An arginine sits in a loop of the target, next to an aspartate and a short stretch from a phenylalanine on the following strand. The target is a KTSC domain-containing protein from Luteibacter pinisoli, and the binder is a nanobody. All structures and binding outcomes here are computed, not measured.

Target sequence: MMRERVDSSVMAAIGYDPDAQVMEVEFVSGAVYRYAPVSGALYARFRTASSLGQFFDAYIRDVVPFTRLV

Starting nanobody: QVQLQESGGGLVQAGGSLRLSCAASGRTFGLSQMGWYRQAPGKERELVATIIKGGNTNYADSVRGRFTIARDNAKNTVYLQMNSLNPEDTAVYYCNANVRNRYDYDYDEYWGQGTQVTVSS

Backbone model:
Amino acid sequence: MMRERVDSSVMAAIGYDPDAQVMEVEFVSGAVYRYAPVSGALYARFRTASSLGQFFDAYIRDVVPFTRLV
Amino acid sequence: QVQLQESGGGLVQAGGSLRLSCAASGRTFGLSQMGWYRQAPGKERELVATIIKGGNTNYADSVRGRFTIARDNAKNTVYLQMNSLNPEDTAVYYCNANVRNRYDYDYDEYWGQGTQVTVSS
Repeated sequence: MMRERVDSSVMAAIGYDPDAQVMEVEFVSGAVYRYAPVSGALYARFRTASSLGQFFDAYIRDVVPFTRLV
Repeated sequence: QVQLQESGGGLVQAGGSLRLSCAASGRTFGLSQMGWYRQAPGKERELVATIIKGGNTNYADSVRGRFTIARDNAKNTVYLQMNSLNPEDTAVYYCNANVRNRYDYDYDEYWGQGTQVTVSS
């Protein structure tokens, strides 16, 4: 999955596969996590949020199941 | 350190049911996703089910509709209700937990010792 760099103090890059409904997040720590399922609507709200970290805390963390990739 | 204690394994006839429990103790601040994996003889460990702190779940296709994962956040305990068991479900079942570490948005992973489930025909 290709990840795009983002402007965030906590996230370095984010990738999304709309067909699989899978999101990958690379954090500035170097950890990479896979989140699924992530709807296209949820992803669109995430990428347009004024703070990626605050949105993640409110709507993704402790809500979307994950797997560690790196 | 986090310790995971599984219970509820045993011998059961095909078609029967078992309920596994796993309690997390120790430094459980930041406890997040919990789950169950299993390993049959000669096979790799495989995901059975996971549950995130907020309650959303994920299941392996082989157990969907037969197994139900649930969690009690106040007790830091996860349960696996296993119905309609067949001999192919025979395995050691391992509890798994992810706890936030000092790097925000990252986790340390912990495993239980495992509990044997044996399904006889």

Residues are numbered sequentially along each chain, with no antibody scheme. Each mutant is made from and compared with the incumbent, the best design so far.

Q: The nanobody's Tyr107, in CDR3, rests on target Tyr33 and Phe66, and its backbone hydrogen-bonds to target Tyr33 and Arg68. Is the Y107K mutant predicted to be a poorer binder than the incumbent?

A: Yes, a poorer one. Lysine keeps those contacts, though binder Ser32 loses its hydrogen bond to target Asp62. The local contacts do not explain the drop; a positive charge may be unwelcome near the target's arginines.

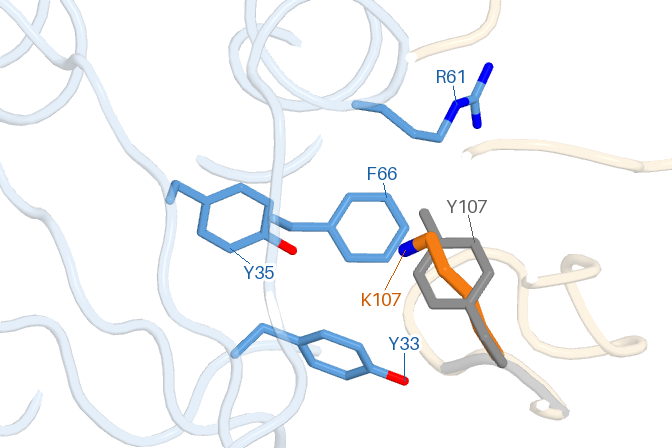
Y107K beside target Tyr33, Tyr35, Arg61 and Phe66, with the old side chain gray, the new one orange and target residues blue. Here and below, any dashes link polar atoms that lie close in one sampled model; some don't hold up in repeat predictions, and the text doesn't count them.

Q: Binder Ile52, in CDR2, lies against target Asp62, Val63 and Phe66. Assume I52A were introduced. Is binding predicted to drop?

A: No, it is predicted to rise, and I52A is carried forward. Alanine touches only Val63. Fewer contacts do not obviously explain a gain, though isoleucine's branched side chain may fit awkwardly against this loop.

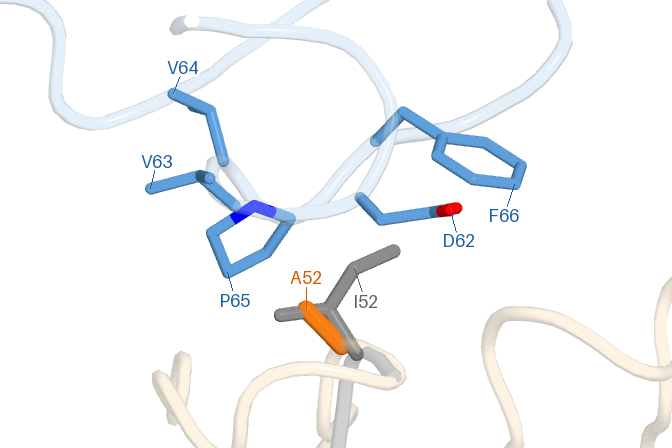
I52A beside target Asp62, Val63, Pro65 and Phe66.

Q: Binder Tyr107 still leans on target Tyr33 and Phe66. Does Y107N sacrifice predicted binding strength?

A: No, strength is about preserved, and the incumbent stays. Asparagine gives up Phe66 but adds a side-chain hydrogen bond to target Tyr33 and a backbone one to Arg68. A ring seems dispensable here, which suggests that lysine's trouble is its charge or length.

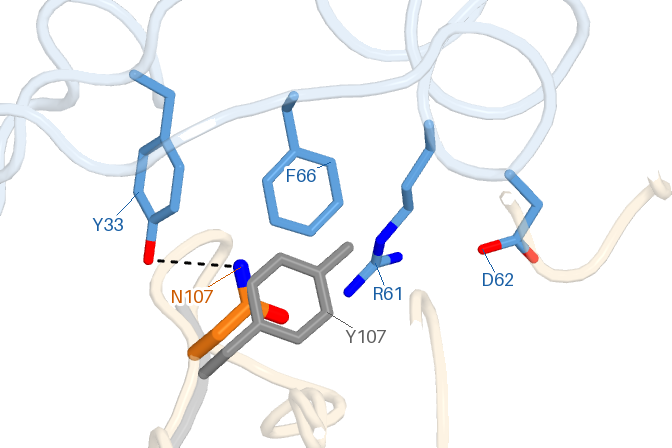
Y107N beside target Tyr33, Arg61, Asp62 and Phe66.

Q: Binder Asp106, in CDR3, hydrogen-bonds to target Tyr33 and forms a salt bridge with Arg68. Is the D106Y mutant a poorer binder in the prediction?

A: Yes, it is poorer. Tyrosine settles against target Ser29 and Ala31 and loses both polar links. Contact with these small residues probably cannot repay the loss of a well-matched carboxylate.

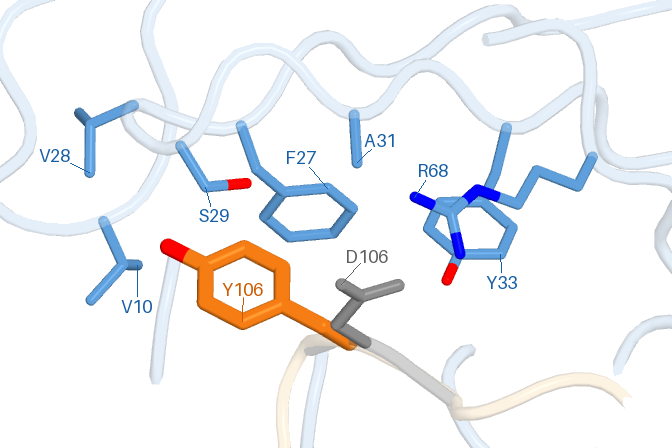
D106Y beside target Ser29, Ala31, Tyr33 and Arg68.

Q: Binder Gln33, in CDR1, touches target Pro65 and Phe66 and hydrogen-bonds to the backbone of Phe66. With Q33Y introduced, is binding predicted to drop?

A: Yes, it is predicted to drop sharply. The mutant cannot be placed on the target with confidence, so its contacts are unknown. A rigid ring may be too bulky where glutamine's slender amide reaches the strand's backbone.

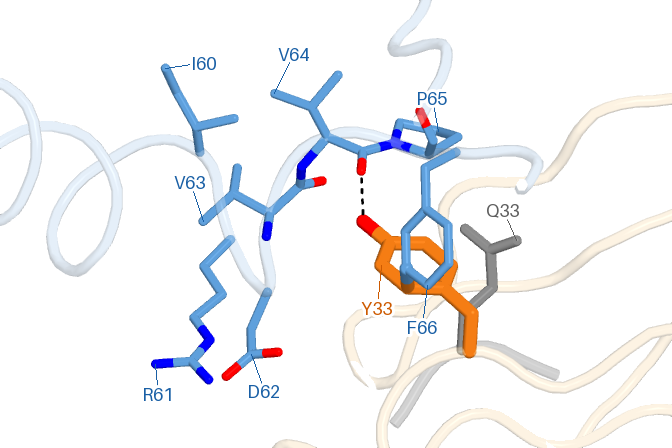
Q33Y beside target Asp62, Val63, Pro65 and Phe66.

Q: Binder Tyr105, in CDR3, covers target Val10, Phe27, Phe56, Asp57 and Arg61 and hydrogen-bonds to Asp57. Does Y105G sacrifice modelled binding strength?

A: No, strength improves, and Y105G joins the incumbent. Glycine hydrogen-bonds through its backbone to target Arg61. Binder Arg100 gains a salt bridge with target Asp57, and binder Asp106 gains contacts with target Ser29 and Tyr33. Glycine's flexibility and small size probably let the loop settle more comfortably.

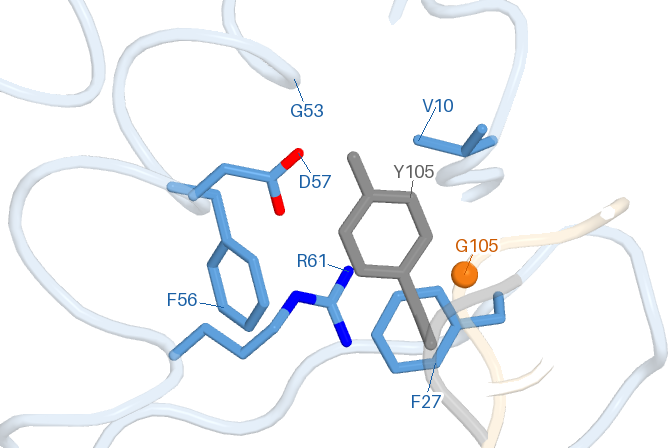
Y105G beside target Val10, Phe27, Phe56, Asp57 and Arg61.

Q: Binder Gly105 now meets target Arg61 through its backbone. Is the G105K mutant expected to bind more poorly?

A: Yes, far more poorly. Lysine lies across target Val10, Phe27 and Phe56 and pairs with Asp57, but its charge comes close to Arg61. Binder Arg100 switches from target Asp57 to Asp62, and binder Asp106 loses its hydrogen bond to target Tyr33. A side chain here seems to unsettle the loop, and repulsion may add to the cost.

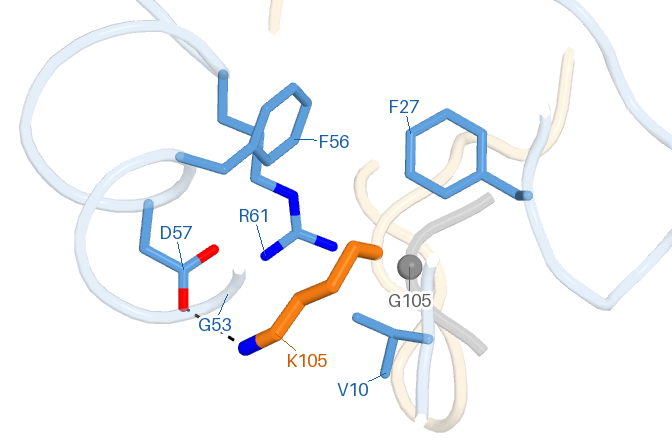
G105K beside target Val10, Phe27, Phe56, Asp57 and Arg61.

Q: Binder Arg100, in CDR3, forms a salt bridge with target Asp57 while lying against the like-charged Arg61. Assume R100A were introduced. Is binding predicted to drop?

A: Yes, the predicted drop is large. Alanine still touches Arg61, but the salt bridge goes, as does a hydrogen bond from binder Tyr107 to Arg61. Arginine's reach and charge apparently outweigh any repulsion on this partly acidic surface.

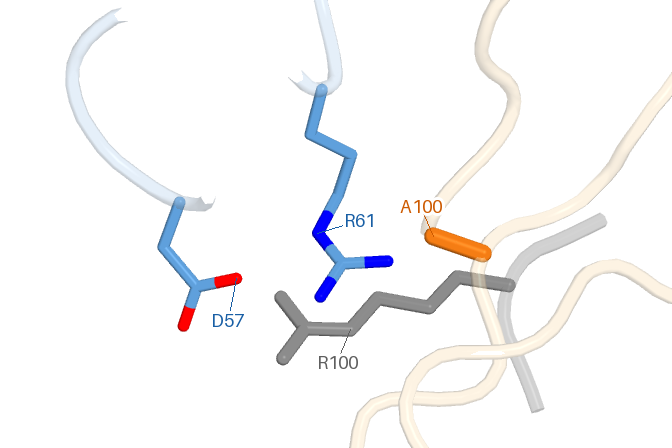
R100A beside target Asp57 and Arg61.

Q: Binder Gly54, in CDR2, shares a backbone-to-backbone hydrogen bond with target Asp62. Does G54A sacrifice predicted strength?

A: No, strength is roughly preserved, so the incumbent stands. Alanine keeps the bond and touches target Val63, while binder Asn56 trades its hydrogen bond to Val63 for simple packing. The small gains and losses may cancel.

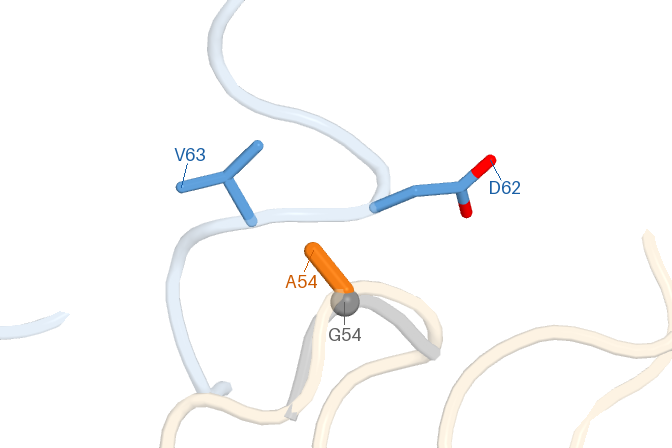
G54A beside target Asp62 and Val63.

Q: Binder Thr57, in CDR2, only grazes target Pro65. Is the T57H mutant predicted to be a poorer binder?

A: No, an equivalent one, and the edit is not kept. Histidine is just as remote from Pro65, so the position probably lies too far out to matter much.

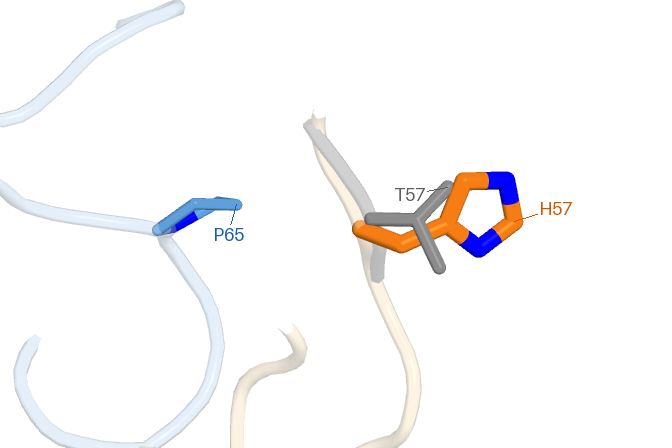
T57H near target Pro65.

Q: Binder Asn58, also in CDR2, rests on target Pro65. Given N58D, is binding predicted to drop?

A: No, it is predicted to stay level, leaving the incumbent in place. Aspartate has nearly the same shape and makes the same contact, and its charge finds no partner.

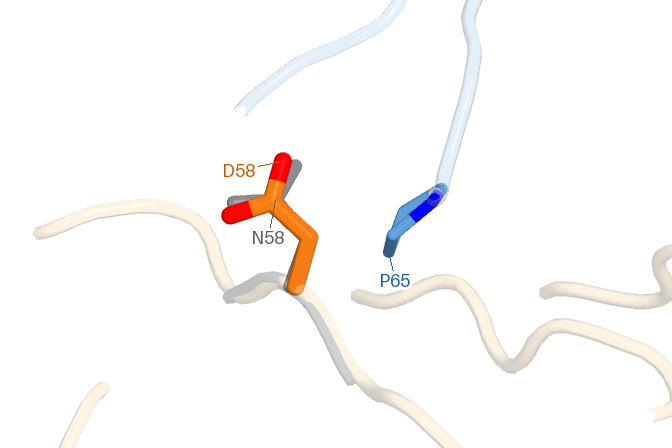
N58D beside target Pro65.

Q: Binder Asp104, in CDR3, merely brushes target Val10, Phe27, Val28 and Ser29. Does D104F sacrifice computed binding strength?

A: No, strength improves, and D104F is carried forward. Phenylalanine packs against target Val10, Phe27, Gly53 and Phe56, much of the patch that binder Tyr105 once covered. Binder Tyr103 now reaches target Ser29. Burying a ring on this hydrophobic surface likely outweighs the polar links that are lost, including binder Arg100's salt bridge to target Asp57 and binder Gly105's bond to target Arg61.

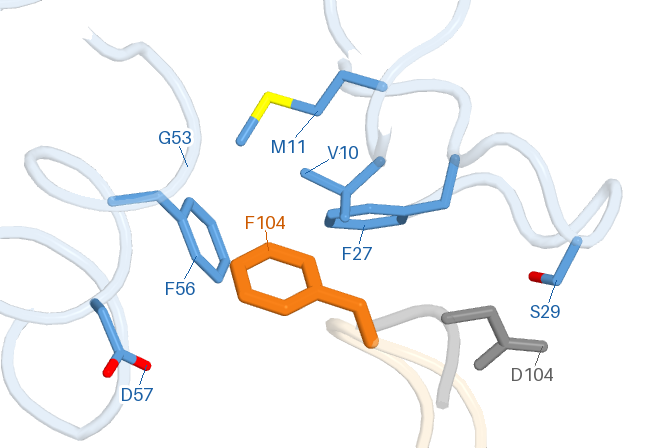
D104F beside target Val10, Phe27, Gly53 and Phe56.

Q: Binder Phe104 now sits on target Val10, Phe27, Gly53 and Phe56. Is the F104S mutant a poorer binder as modelled?

A: Yes, it is poorer. Serine scarcely reaches the patch, although the links from binder Arg100 to target Asp57 and from binder Gly105 to target Arg61 return. Since serine is uncharged too, phenylalanine's advantage probably comes from its packing more than from removing aspartate's charge.

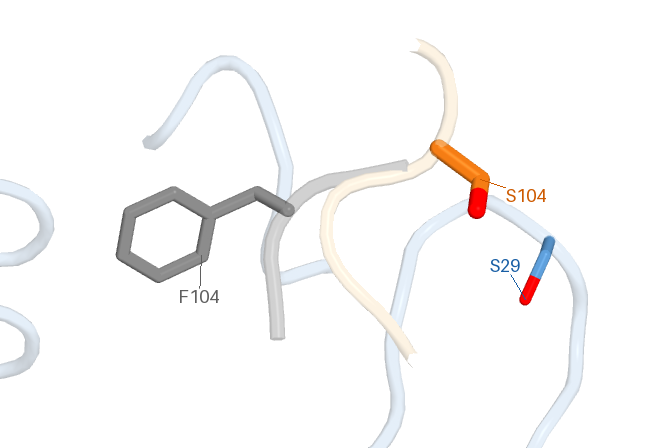
F104S near target Ser29, with the old binder laid onto the new pose.

Q: Binder Ala52 touches only target Val63. Assume A52P were introduced. Is binding predicted to drop?

A: No, it is predicted to hold level, and alanine stays. Proline contacts target Asp62, Val63 and Pro65, while binder Asn56 loses its contact with Pro65. Compact residues seem to suit this position better than isoleucine, however many neighbours they touch.

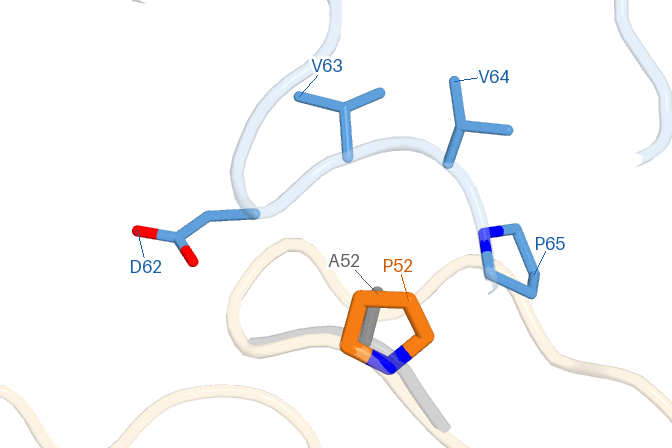
A52P beside target Asp62, Val63, Val64 and Pro65.

Q: Binder Gly105 now makes only glancing contact with target Phe27, Tyr33, Tyr35 and Phe56. Does G105L sacrifice predicted strength?

A: Yes, a great deal of it. Leucine spreads over target Val10, Phe27, Gly53, Phe56, Asp57 and Arg61, but binder Phe104 loses target Val10 and binder Tyr103 loses target Ser29. The side chains at 104 and 105 may compete for one patch. Tyrosine, lysine and leucine all trail glycine, which suggests that bulk at 105 is itself costly.

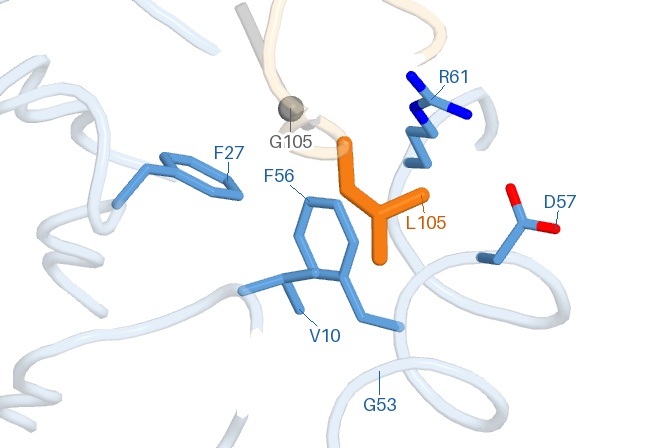
G105L beside target Val10, Phe27, Phe56, Asp57 and Arg61.

Q: Binder Ser32, in CDR1, hydrogen-bonds to target Asp62. Is the S32N mutant expected to be a poorer binder?

A: No, an equivalent one, so serine remains. Asparagine also bonds to Asp62, and either small donor appears to satisfy the carboxylate.

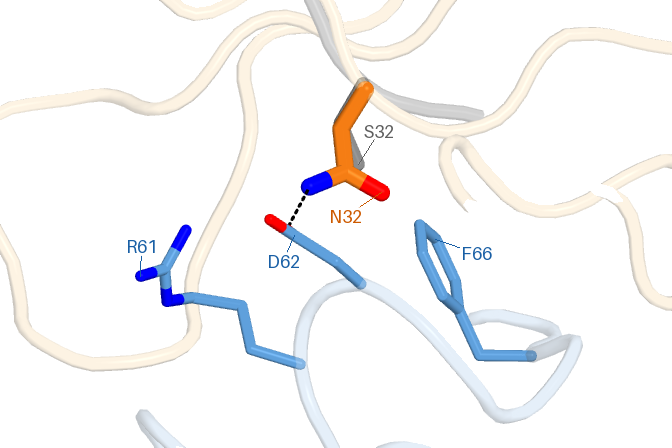
S32N beside target Arg61, Asp62 and Phe66.

Q: Binder Asp106 touches target Ala31, hydrogen-bonds to target Tyr33 and pairs with Arg68. If D106K is introduced, is binding predicted to drop?

A: Yes, it is predicted to fall steeply. Lysine keeps the contact with Ala31, loses both polar links and brings a positive charge close to Arg68. Tyrosine only removes the attraction, whereas lysine adds repulsion, which may explain its larger penalty.

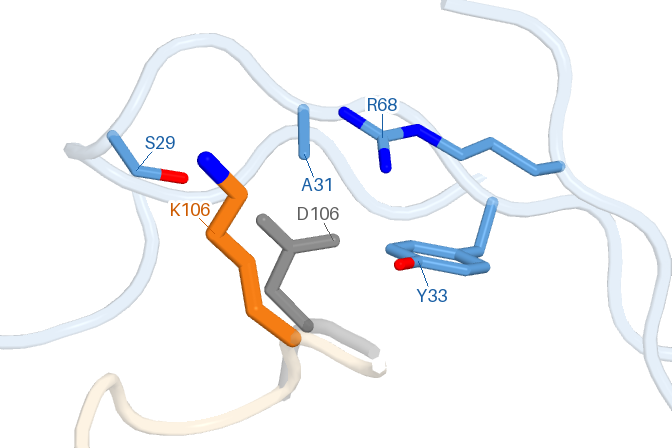
D106K beside target Ser29, Ala31, Tyr33 and Arg68.

Q: Binder Asn98, in CDR3, lies against target Phe66. Does N98F sacrifice modelled strength?

A: No, strength is about preserved, and the incumbent is unchanged. Phenylalanine touches target Phe66 and Arg68, and binder Glu109 gains a salt bridge with Arg68. The contacts do not explain why these additions bring no clear gain.

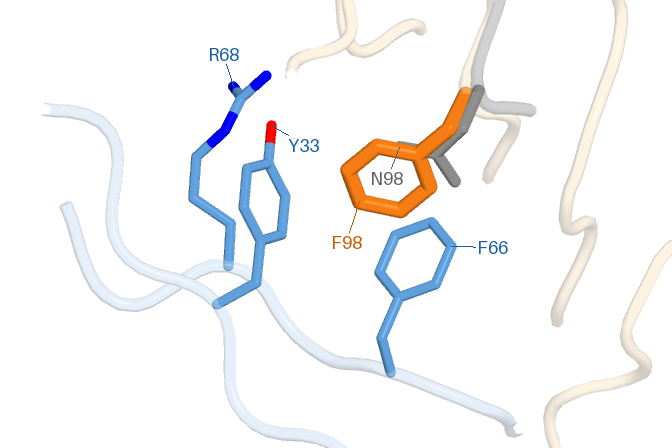
N98F beside target Tyr33, Phe66 and Arg68.

The best design overall carries I52A, Y105G and D104F. It is predicted to bind far better than the starting nanobody, and its interface is modelled with confidence.

Final nanobody: QVQLQESGGGLVQAGGSLRLSCAASGRTFGLSQMGWYRQAPGKERELVATIAKGGNTNYADSVRGRFTIARDNAKNTVYLQMNSLNPEDTAVYYCNANVRNRYFGDYDEYWGQGTQVTVSS

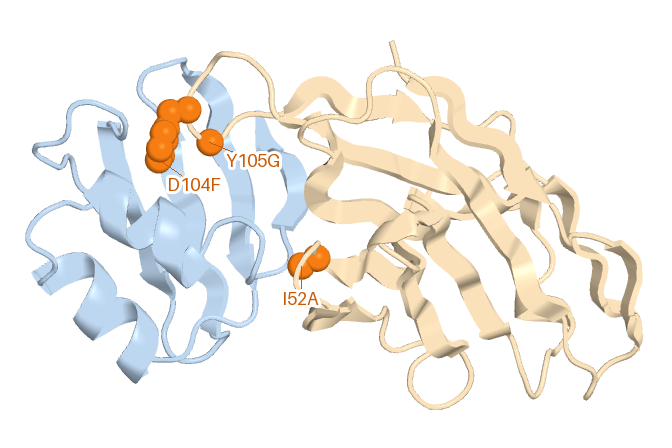
The whole final complex, with the target pale blue, the binder pale orange and the side chains that differ from the start as orange spheres.

Against this target, the predictions favor an aromatic ring at binder position 104, on the hydrophobic patch formed by target Val10, Phe27, Gly53 and Phe56, with glycine beside it at 105. They favor aspartate at binder 106, facing target Tyr33 and Arg68, and glutamine at binder 33, reaching the backbone of target Phe66. Arginine is favored at binder 100, beside target Arg61, though it is tested only before Phe104 arrives and its salt bridge is absent from the final model.

Along the target's loop from Asp62 to Pro65, the predictions favor a compact residue at binder 52 and accept serine or asparagine as the donor at binder 32. Binder positions 54, 57, 58 and 98 tolerate the edits tried, and 107 accepts asparagine. The choices to avoid, by these predictions, are a bulky side chain at binder 105, a small polar one at 104, alanine at 100, tyrosine at 33 or 106, and lysine at 106 or 107, near the target's arginines.